# Shaping a minibinder for a gluconate 2-dehydrogenase subunit 3 family protein

The target, from unclassified Flavobacteriaceae: MKRRKAIQTITLGVGGFGLLNYCKSSPKAYHILEEKNQKLVALLTEAILPAKSEEFPTPESRMEFILNQIGGNMSEEDFEGYKQGLDTFQGLVERTFLKPYEALDYDIQNYTIQRALGHPGELGYFMRKNRQWSLRHFMTSERYMTEYLNYEFIPNRYLGCVSA

The starting binder, 71 residues long: LQELKRMLKEAKERLASRRRALAAKEAAGDPKYAKRIDELKFDIALLEHYIPKLRREIAEAEERMKNGGPQ

Computed backbone of the complex, before any changes:
Amino acid sequence: MKRRKAIQTITLGVGGFGLLNYCKSSPKAYHILEEKNQKLVALLTEAILPAKSEEFPTPESRMEFILNQIGGNMSEEDFEGYKQGLDTFQGLVERTFLKPYEALDYDIQNYTIQRALGHPGELGYFMRKNRQWSLRHFMTSERYMTEYLNYEFIPNRYLGCVSA
Amino acid sequence: LQELKRMLKEAKERLASRRRALAAKEAAGDPKYAKRIDELKFDIALLEHYIPKLRREIAEAEERMKNGGPQ
């Protein structure tokens, strides 16, 4: 609805040649999700916030973005918490329904995500990271940055120009 | 239809079992059960959502059998 603003100074994430202070803090750990777990995360993050990649093209696919976050931006402790949350999620769902998450009806899948988002401990951490990465990935689209971010950061000036 | 009714019966039994376990651990009042209590509450919430859905599916299946009765 309120669309069409050029993005002049906003870049995806930190600046392209901006040196991240990650190297000053600690050695980076390389973290790997098994393919089965990647498929689960892809399913969860699409359910939380569909990428709609044809309408909102992004530099990376959803899973490329997430795997880069895991491999480049997580401490060992944070990744271990994420993995424990993933394992807890799978175990609770399978014990409750006697089938894996991907075999549940969409209504149950969505309700399960909703309950996990508010859950304390590693289960909640896992699901909230999935939501955070889904949102951050979606926000890397040029269309989102053009249509939404300019509207949100320059209120009234857009309305004033239109109204005047 | 019989499979849906069996699934409903089993879900109800699982819910009752989870509720008994939660009550016992809350009554114990021991902080070491805090994580298990949270997990039980999660399972209970899922089952409480699932059971009405199964009831609706059973009602819909019974309606189809009524409408698709003998030819």
């Amino acid at each position: 609805m309120k669309r069409r603003k050029a993005i002049q100074t906003i870049t995806l994430g930190v600046g392209g040649f901006g040196l991240l202070n990650y190297c000053k803090s600690s050695p980076k750990a390389y973290h790997i999700l098994e393919e089965k777990n990647q498929k689960l995360v892809a399913l969860l993050t699409e359910a939380i916030l569909p990428a709609k990649s044809e309408e909102f093209p992004t530099p990376e696919s959803r899973m490329e973005f997430i795997l880069n976050q895991i491999g480049g931006n997580m401490s060992e402790e944070d990744f271990e918490g994420y993995k424990q949350g993933l394992d807890t999620f799978q175990g609770l769902v399978e014990r409750t329904f006697l089938k894996p998450y991907e075999a549940l009806d969409y209504d149950i899948q969505n309700y399960t995500i909703q309950r996990a988002l508010g859950h304390p401990g590693e289960l909640g951490y896992f699901m909230r990271k999935n939501r955070q990465w889904s949102l951050r990935h979606f926000m890397t689209s040029e269309r989102y940055m053009t249509e939404y971010l300019n509207y949100e950061f320059i209120p009234n000036r857009y309305l004033g120009c239109v109204s005047a | 239809l019989q499979e849906l009714k069996r699934m409903l019966k089993e879900a109800k039994e699982r819910l009752a079992s989870r509720r008994r376990a939660l009550a016992a651990k809350e009554a114990a009042g021991d902080p070491k059960y805090a994580k298990r209590i949270d997990e039980l509450k999660f399972d209970i919430a899922l089952l409480e959502h699932y059971i009405p859905k199964l009831r609706r599916e059973i009602a819909e299946a019974e309606e189809r059998m009524k409408n698709g009765g003998p030819q």

The site is mostly helical. It offers the target's nonpolar L92, F97, I108, Y111 and L123 alongside polar T96 and H119, basic R95 and R115, and acidic D105 and D107. The binder lays its second helix across this surface, while R14 reaches in from the first. Residues numbered 88 and above are the target's, and every replacement is in the binder.

All structures and binding effects here come from calculation, with no laboratory measurement. Each candidate is compared with the parent sequence, the best design up to that point.

## Candidate 1

What do F42G, L46T and H49F do together? Predicted binding is essentially unchanged. Glycine gives up most of F42's broad contact, threonine loses T112 and R115, and F49 trades a hydrogen bond to D107 for contact with I108. New interactions, including a D43–R95 salt bridge, may compensate. The parent sequence stays.

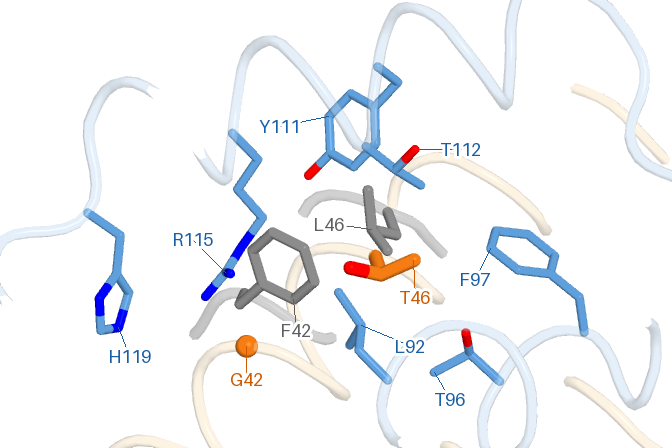
L46T and F42G near L92, F97, Y111 and R115, with old side chains gray, new ones orange and target residues blue. In every panel, a dashed line is a polar contact in that particular model; a bond that most other predictions lack is treated as absent in the text.

## Candidate 2

How does the binder respond to R18F, L46V and K53W? Predicted affinity falls sharply, and no reliable bound arrangement emerges. Valine shortens a side chain that touches five target residues, and tryptophan cannot keep K53's salt bridge to D105. Either could contribute, but their effects are not separated.

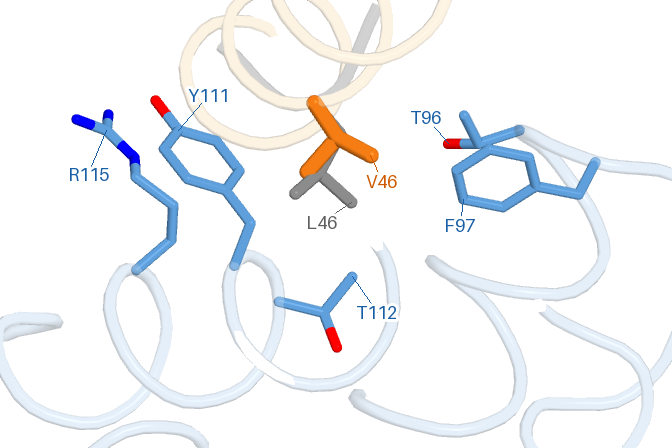
L46V beside T96, F97, Y111, T112 and R115.

## Candidate 3

What follows from L46M alone? The modelled interface deteriorates. Methionine keeps F97, Y111, T112 and R115 but loses T96, and K53 packs less against D105. These small shifts are an incomplete explanation; branched leucine may simply fit better than a flexible, unbranched chain.

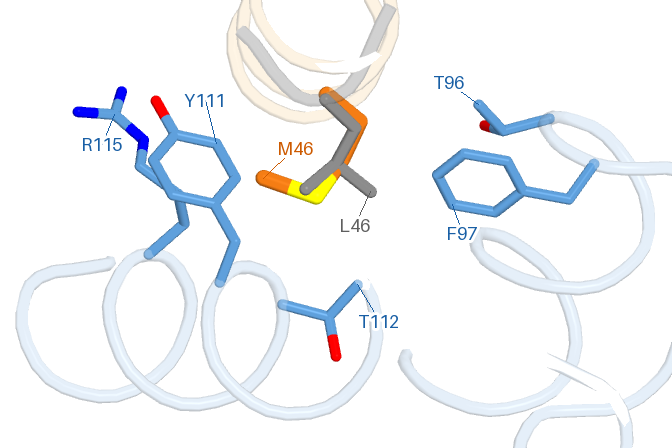
L46M among T96, F97, Y111, T112 and R115.

## Candidate 4

What is the effect of R36K with E39N? Predicted binding is stronger. R36 sat near the like-charged R95, whereas K36 makes no lasting target contact. N39 keeps glutamate's contact with L92 and adds a hydrogen bond to H119. Reduced repulsion, the new bond or both could be responsible. The pair enters the parent sequence.

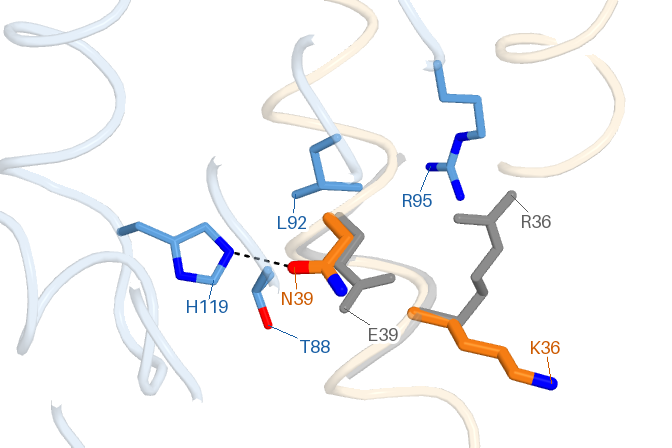
E39N and R36K near L92, R95 and H119.

## Candidate 5

How do N39Y, L46F and Y50M fare? They are predicted to impair binding severely, leaving the binder's placement uncertain. Rings replace both the small amide by H119 and the leucine by Y111, while position 50 loses the ring that lay against F97 and I108. Crowding is plausible, though no single cause is established.

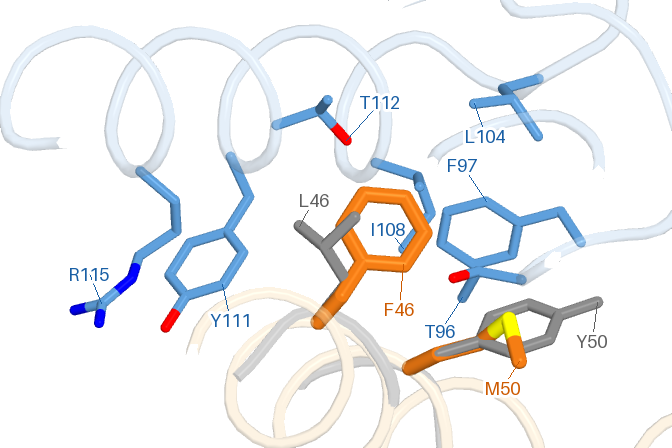
L46F and Y50M near F97, I108 and Y111, with the variant laid onto the earlier design's pose.

## Candidate 6

What does L47F do? Predicted affinity is much lower. Phenylalanine touches T96 just as leucine did, and L46 now touches it too, but R14 loses the hydrogen bond it makes to T96's backbone in the parent sequence. The bulkier ring may disturb this meeting point of the two binder helices.

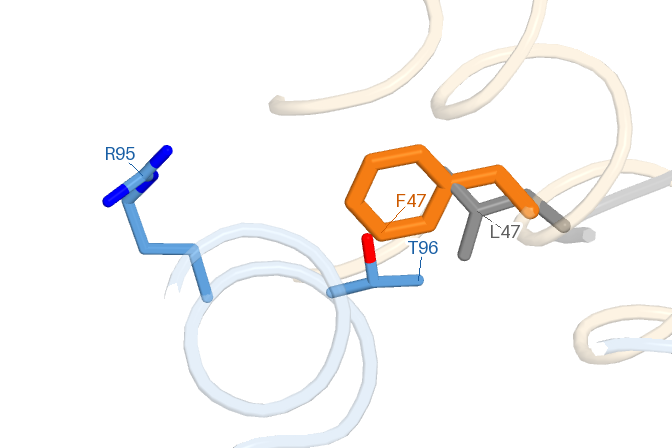
L47F beside R95 and T96.

## Candidate 7

What happens with F42L and L46D? The modelled interface deteriorates markedly. L42 no longer reaches R115 or A116, and R18 loses a hydrogen bond to R95's backbone. D46 gains a salt bridge to R115 and a hydrogen bond to Y111, but these may not repay the cost of stripping water from a charge beside L92 and F97.

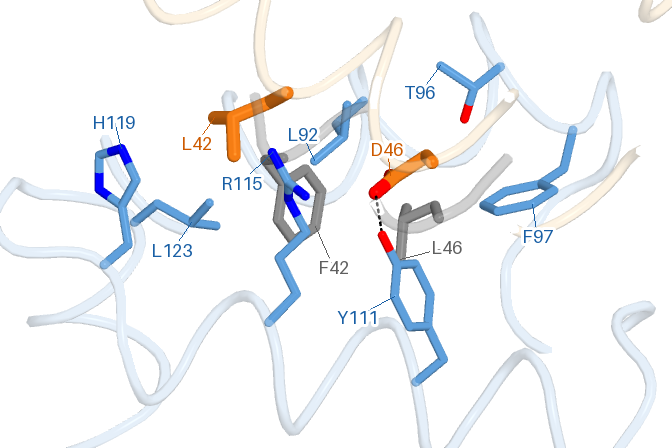
L46D and F42L near L92, F97, Y111 and R115.

## Candidate 8

Where do H49L and K53N lead? Predicted binding is far weaker, with no dependable model of the complex. Leucine cannot make H49's hydrogen bond to D107, and neutral asparagine cannot make K53's salt bridge to D105. Losing both links to this acidic patch at once may explain the drop.

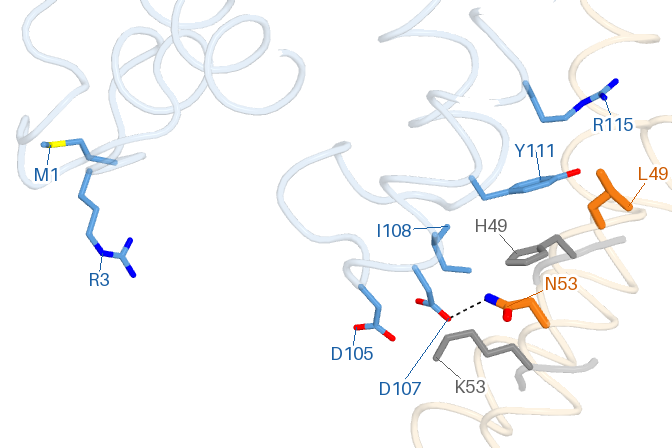
H49L and K53N with the target's D105, D107, I108 and Y111.

## Candidate 9

How does N39Y behave by itself? Predicted affinity decreases. Tyrosine keeps L92, adds contacts with T88 and L123, and hydrogen-bonds to E122. However, it only rests against H119, where asparagine formed a hydrogen bond, and D38 loses P120. The ring may unsettle the local fit despite touching more of the target.

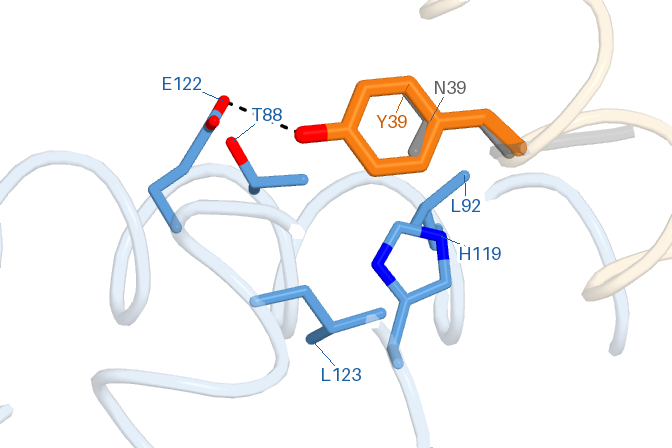
N39Y among T88, L92, H119, E122 and L123.

## Candidate 10

What comes of L46Y? It is predicted to impair binding greatly, and the binder docks differently. Position 46 leaves F97, Y111, T112 and R115 for T88, L92, H119 and L123, forming hydrogen bonds to E122 and P120's backbone. The move suggests that leucine's niche is too small for tyrosine.

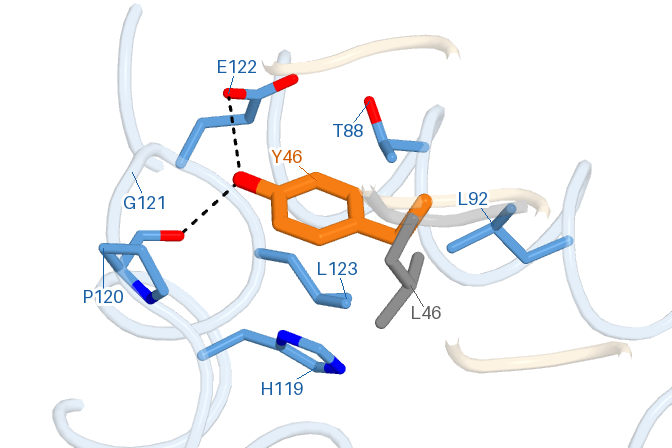
L46Y near L92, H119, P120 and E122, with the old binder laid onto the new pose.

## Candidate 11

How do R14P and N39E affect the complex? Predicted affinity decreases steeply. Proline loses arginine's contacts with T96 and L98, including the bond to T96's backbone, and may also distort the first helix. E39 keeps L92 but drops the hydrogen bond to H119. This pairing cannot apportion the loss.

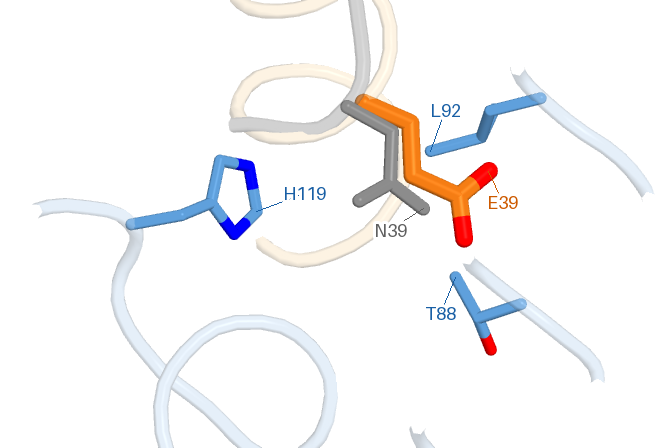
N39E beside T88, L92 and H119.

## Candidate 12

What results from R14T and D38N? Predicted binding is weaker. N38 still rests on P120, but short T14 only grazes T96, losing L98 and the backbone hydrogen bond. Arginine's lost reach is the likelier cause, although it is not tested alone.

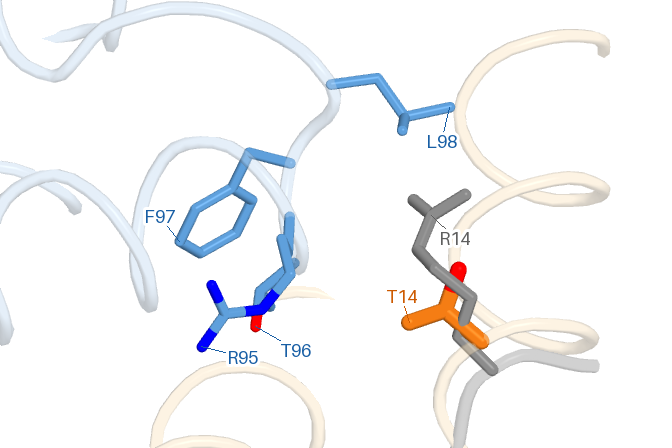
R14T near R95, T96, F97 and L98.

## Candidate 13

What is the outcome of F42K, D43E and L46M? Predicted affinity is far lower, and the binder finds no well-defined position. Lysine puts a positive charge where a ring lay among L92, L123 and R115. Glutamate lengthens a side chain bonded to R95 and T96. Both may add to the penalty L46M shows in candidate 3.

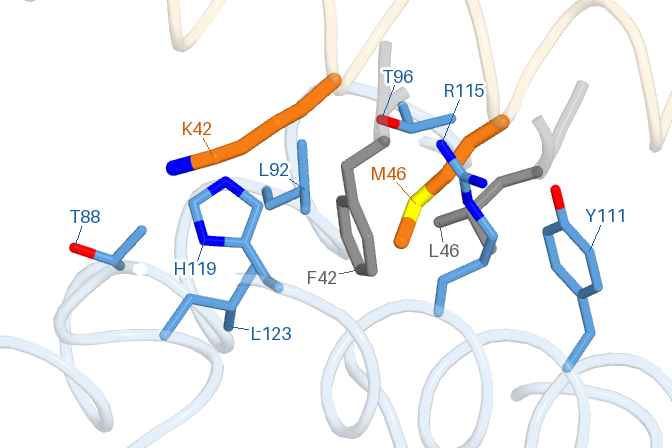
L46M and F42K with L92, Y111, R115 and L123.

## Candidate 14

What do F42V, L46E and Y50L bring about? The modelled interface deteriorates drastically, with no trustworthy docking. Two aromatic side chains shrink and the leucine between them becomes charged, which probably undermines the nonpolar stripe on this face of the helix.

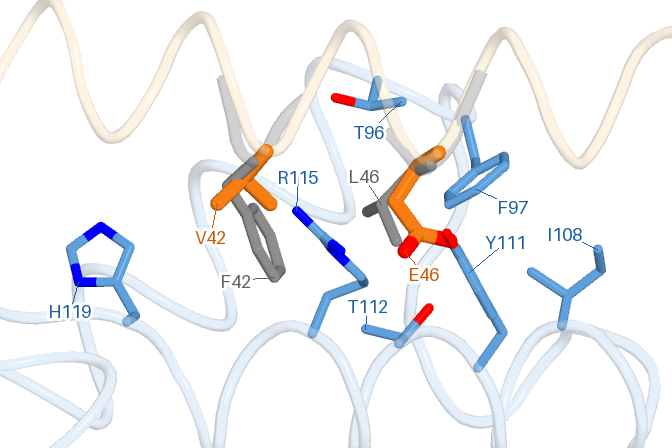
L46E and F42V near F97, Y111, R115 and H119, with the variant laid onto the earlier design's pose.

## Candidate 15

How does the design fare with R14D and Y50W? Predicted binding is much weaker. W50 keeps tyrosine's partners, F97 and I108, while D14 makes no persistent target contact. The loss of R14's hold on T96 and L98 echoes candidates 11 and 12, though tryptophan's bulk could also contribute.

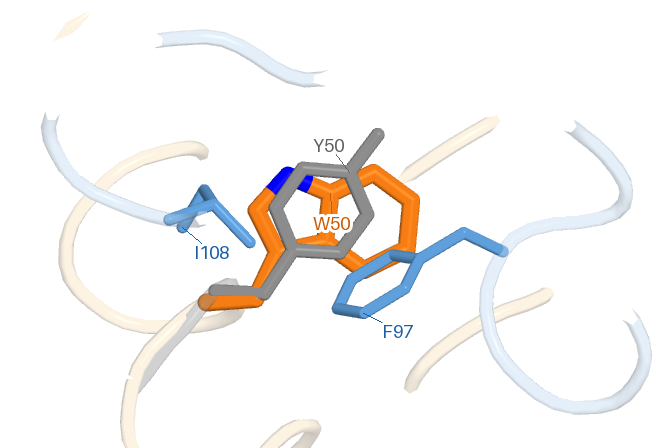
Y50W against F97 and I108.

## Candidate 16

What follows from D38Q, D43M and A61M? Predicted affinity increases. Q38 stays on P120, and position 61 remains clear of the target. M43 exchanges a salt bridge to R95 and a hydrogen bond to T96 for packing against L92, while L46 regains T96. A larger nonpolar patch may be the benefit, but no replacement is isolated. All three join the parent sequence.

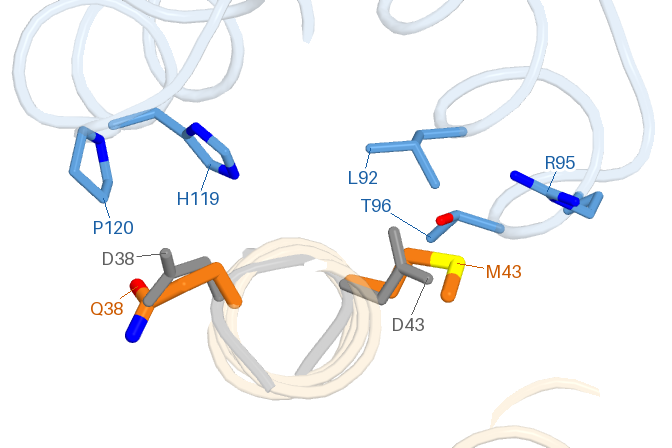
D43M and D38Q near L92, R95, T96 and P120.

## Candidate 17

What is the effect of N39E with K53E? Predicted affinity stays about level, and the parent sequence is retained. The hydrogen bond to H119 and the salt bridge to D105 both vanish, while E53 approaches D107 and K36 approaches R95, two like-charge pairs. The contacts do not explain this tolerance, but it suggests neither bond is indispensable here.

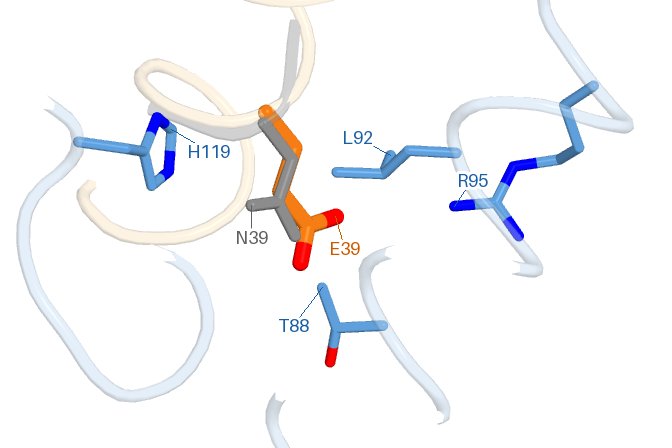
N39E near T88, L92, R95 and H119.

## Candidate 18

How do M43W and H49R play out? They are predicted to impair binding substantially. W43 still touches L92 and R49 still touches Y111, but the hydrogen bond to D107 is gone despite arginine's opposite charge. R18 also loses its bond to R95's backbone, and F42 loses H119. The larger side chains may shift the binder's seating.

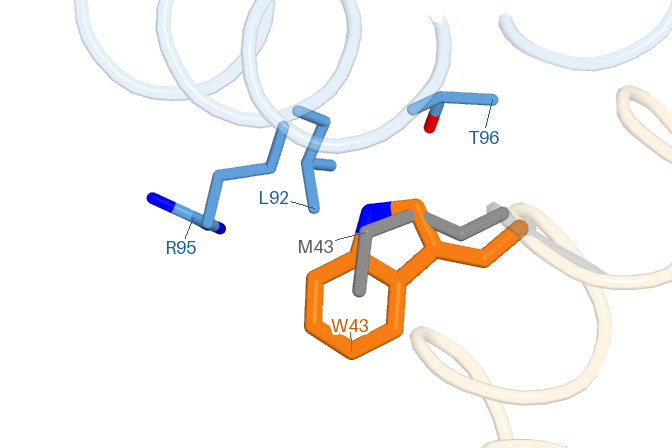
M43W beside L92, R95 and T96.

## Candidate 19

What does R18F do alone? The modelled interface improves, and the replacement is kept. Phenylalanine gives up arginine's hydrogen bond to R95's backbone and only brushes R95 and T96, so the contacts offer little explanation. Removing a positive charge near R95 might help. The result also suggests that candidate 2 suffered from its other replacements, although its parent sequence differed.

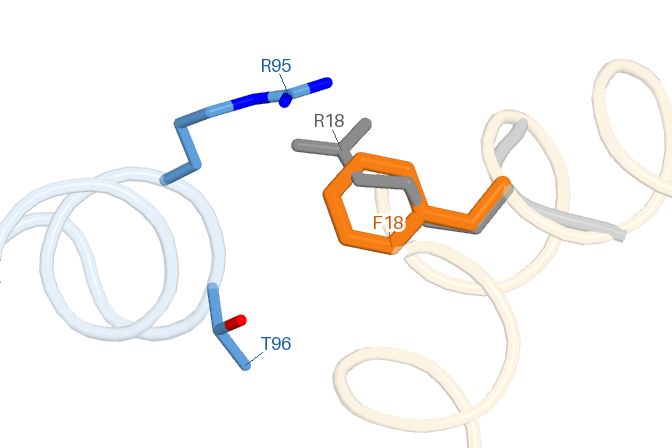
R18F beside R95 and T96.

## The resulting design

Candidate 19 is the best overall, carrying R18F, R36K, D38Q, E39N, D43M and A61M. Its interface is modelled with confidence, and its predicted binding is far stronger than the starting binder's.

Its sequence: LQELKRMLKEAKERLASFRRALAAKEAAGDPKYAKKIQNLKFMIALLEHYIPKLRREIAEMEERMKNGGPQ

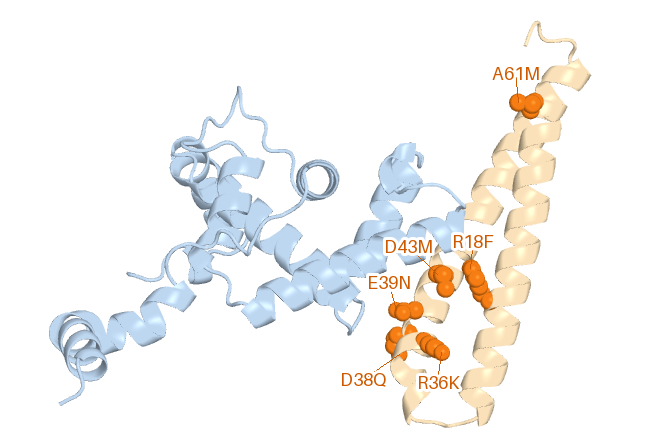
The whole final complex, with the target pale blue, the binder pale orange and side chains that differ from the start as orange spheres.

## What this target wants

The predictions favor a nonpolar stripe along the binder's second helix: F42 spanning L92, R115 and L123, leucine at 46 against F97 and Y111, leucine at 47 on T96, and Y50 over F97 and I108. Methionine at 43 extends the stripe toward L92, though its benefit appears only in combination. Candidate 1 shows that smaller side chains at 42 and 46 can be tolerated in some settings.

Around the stripe, the models favor long R14 reaching T96's backbone and L98, a compact amide at 39 beside H119, and H49 bonded to D107. K53 pairs with D105 but appears negotiable. Near R95, the preferred design has phenylalanine at 18 and lysine at 36 in place of arginines.

The predictions argue against aromatic rings at 39, 46 and 47, and against methionine at 46. Combinations that put a charge at 42 or 46, remove R14, or strip both polar links at 49 and 53 also fare poorly. Throughout, side-chain fit appears to matter more than adding hydrogen bonds or salt bridges.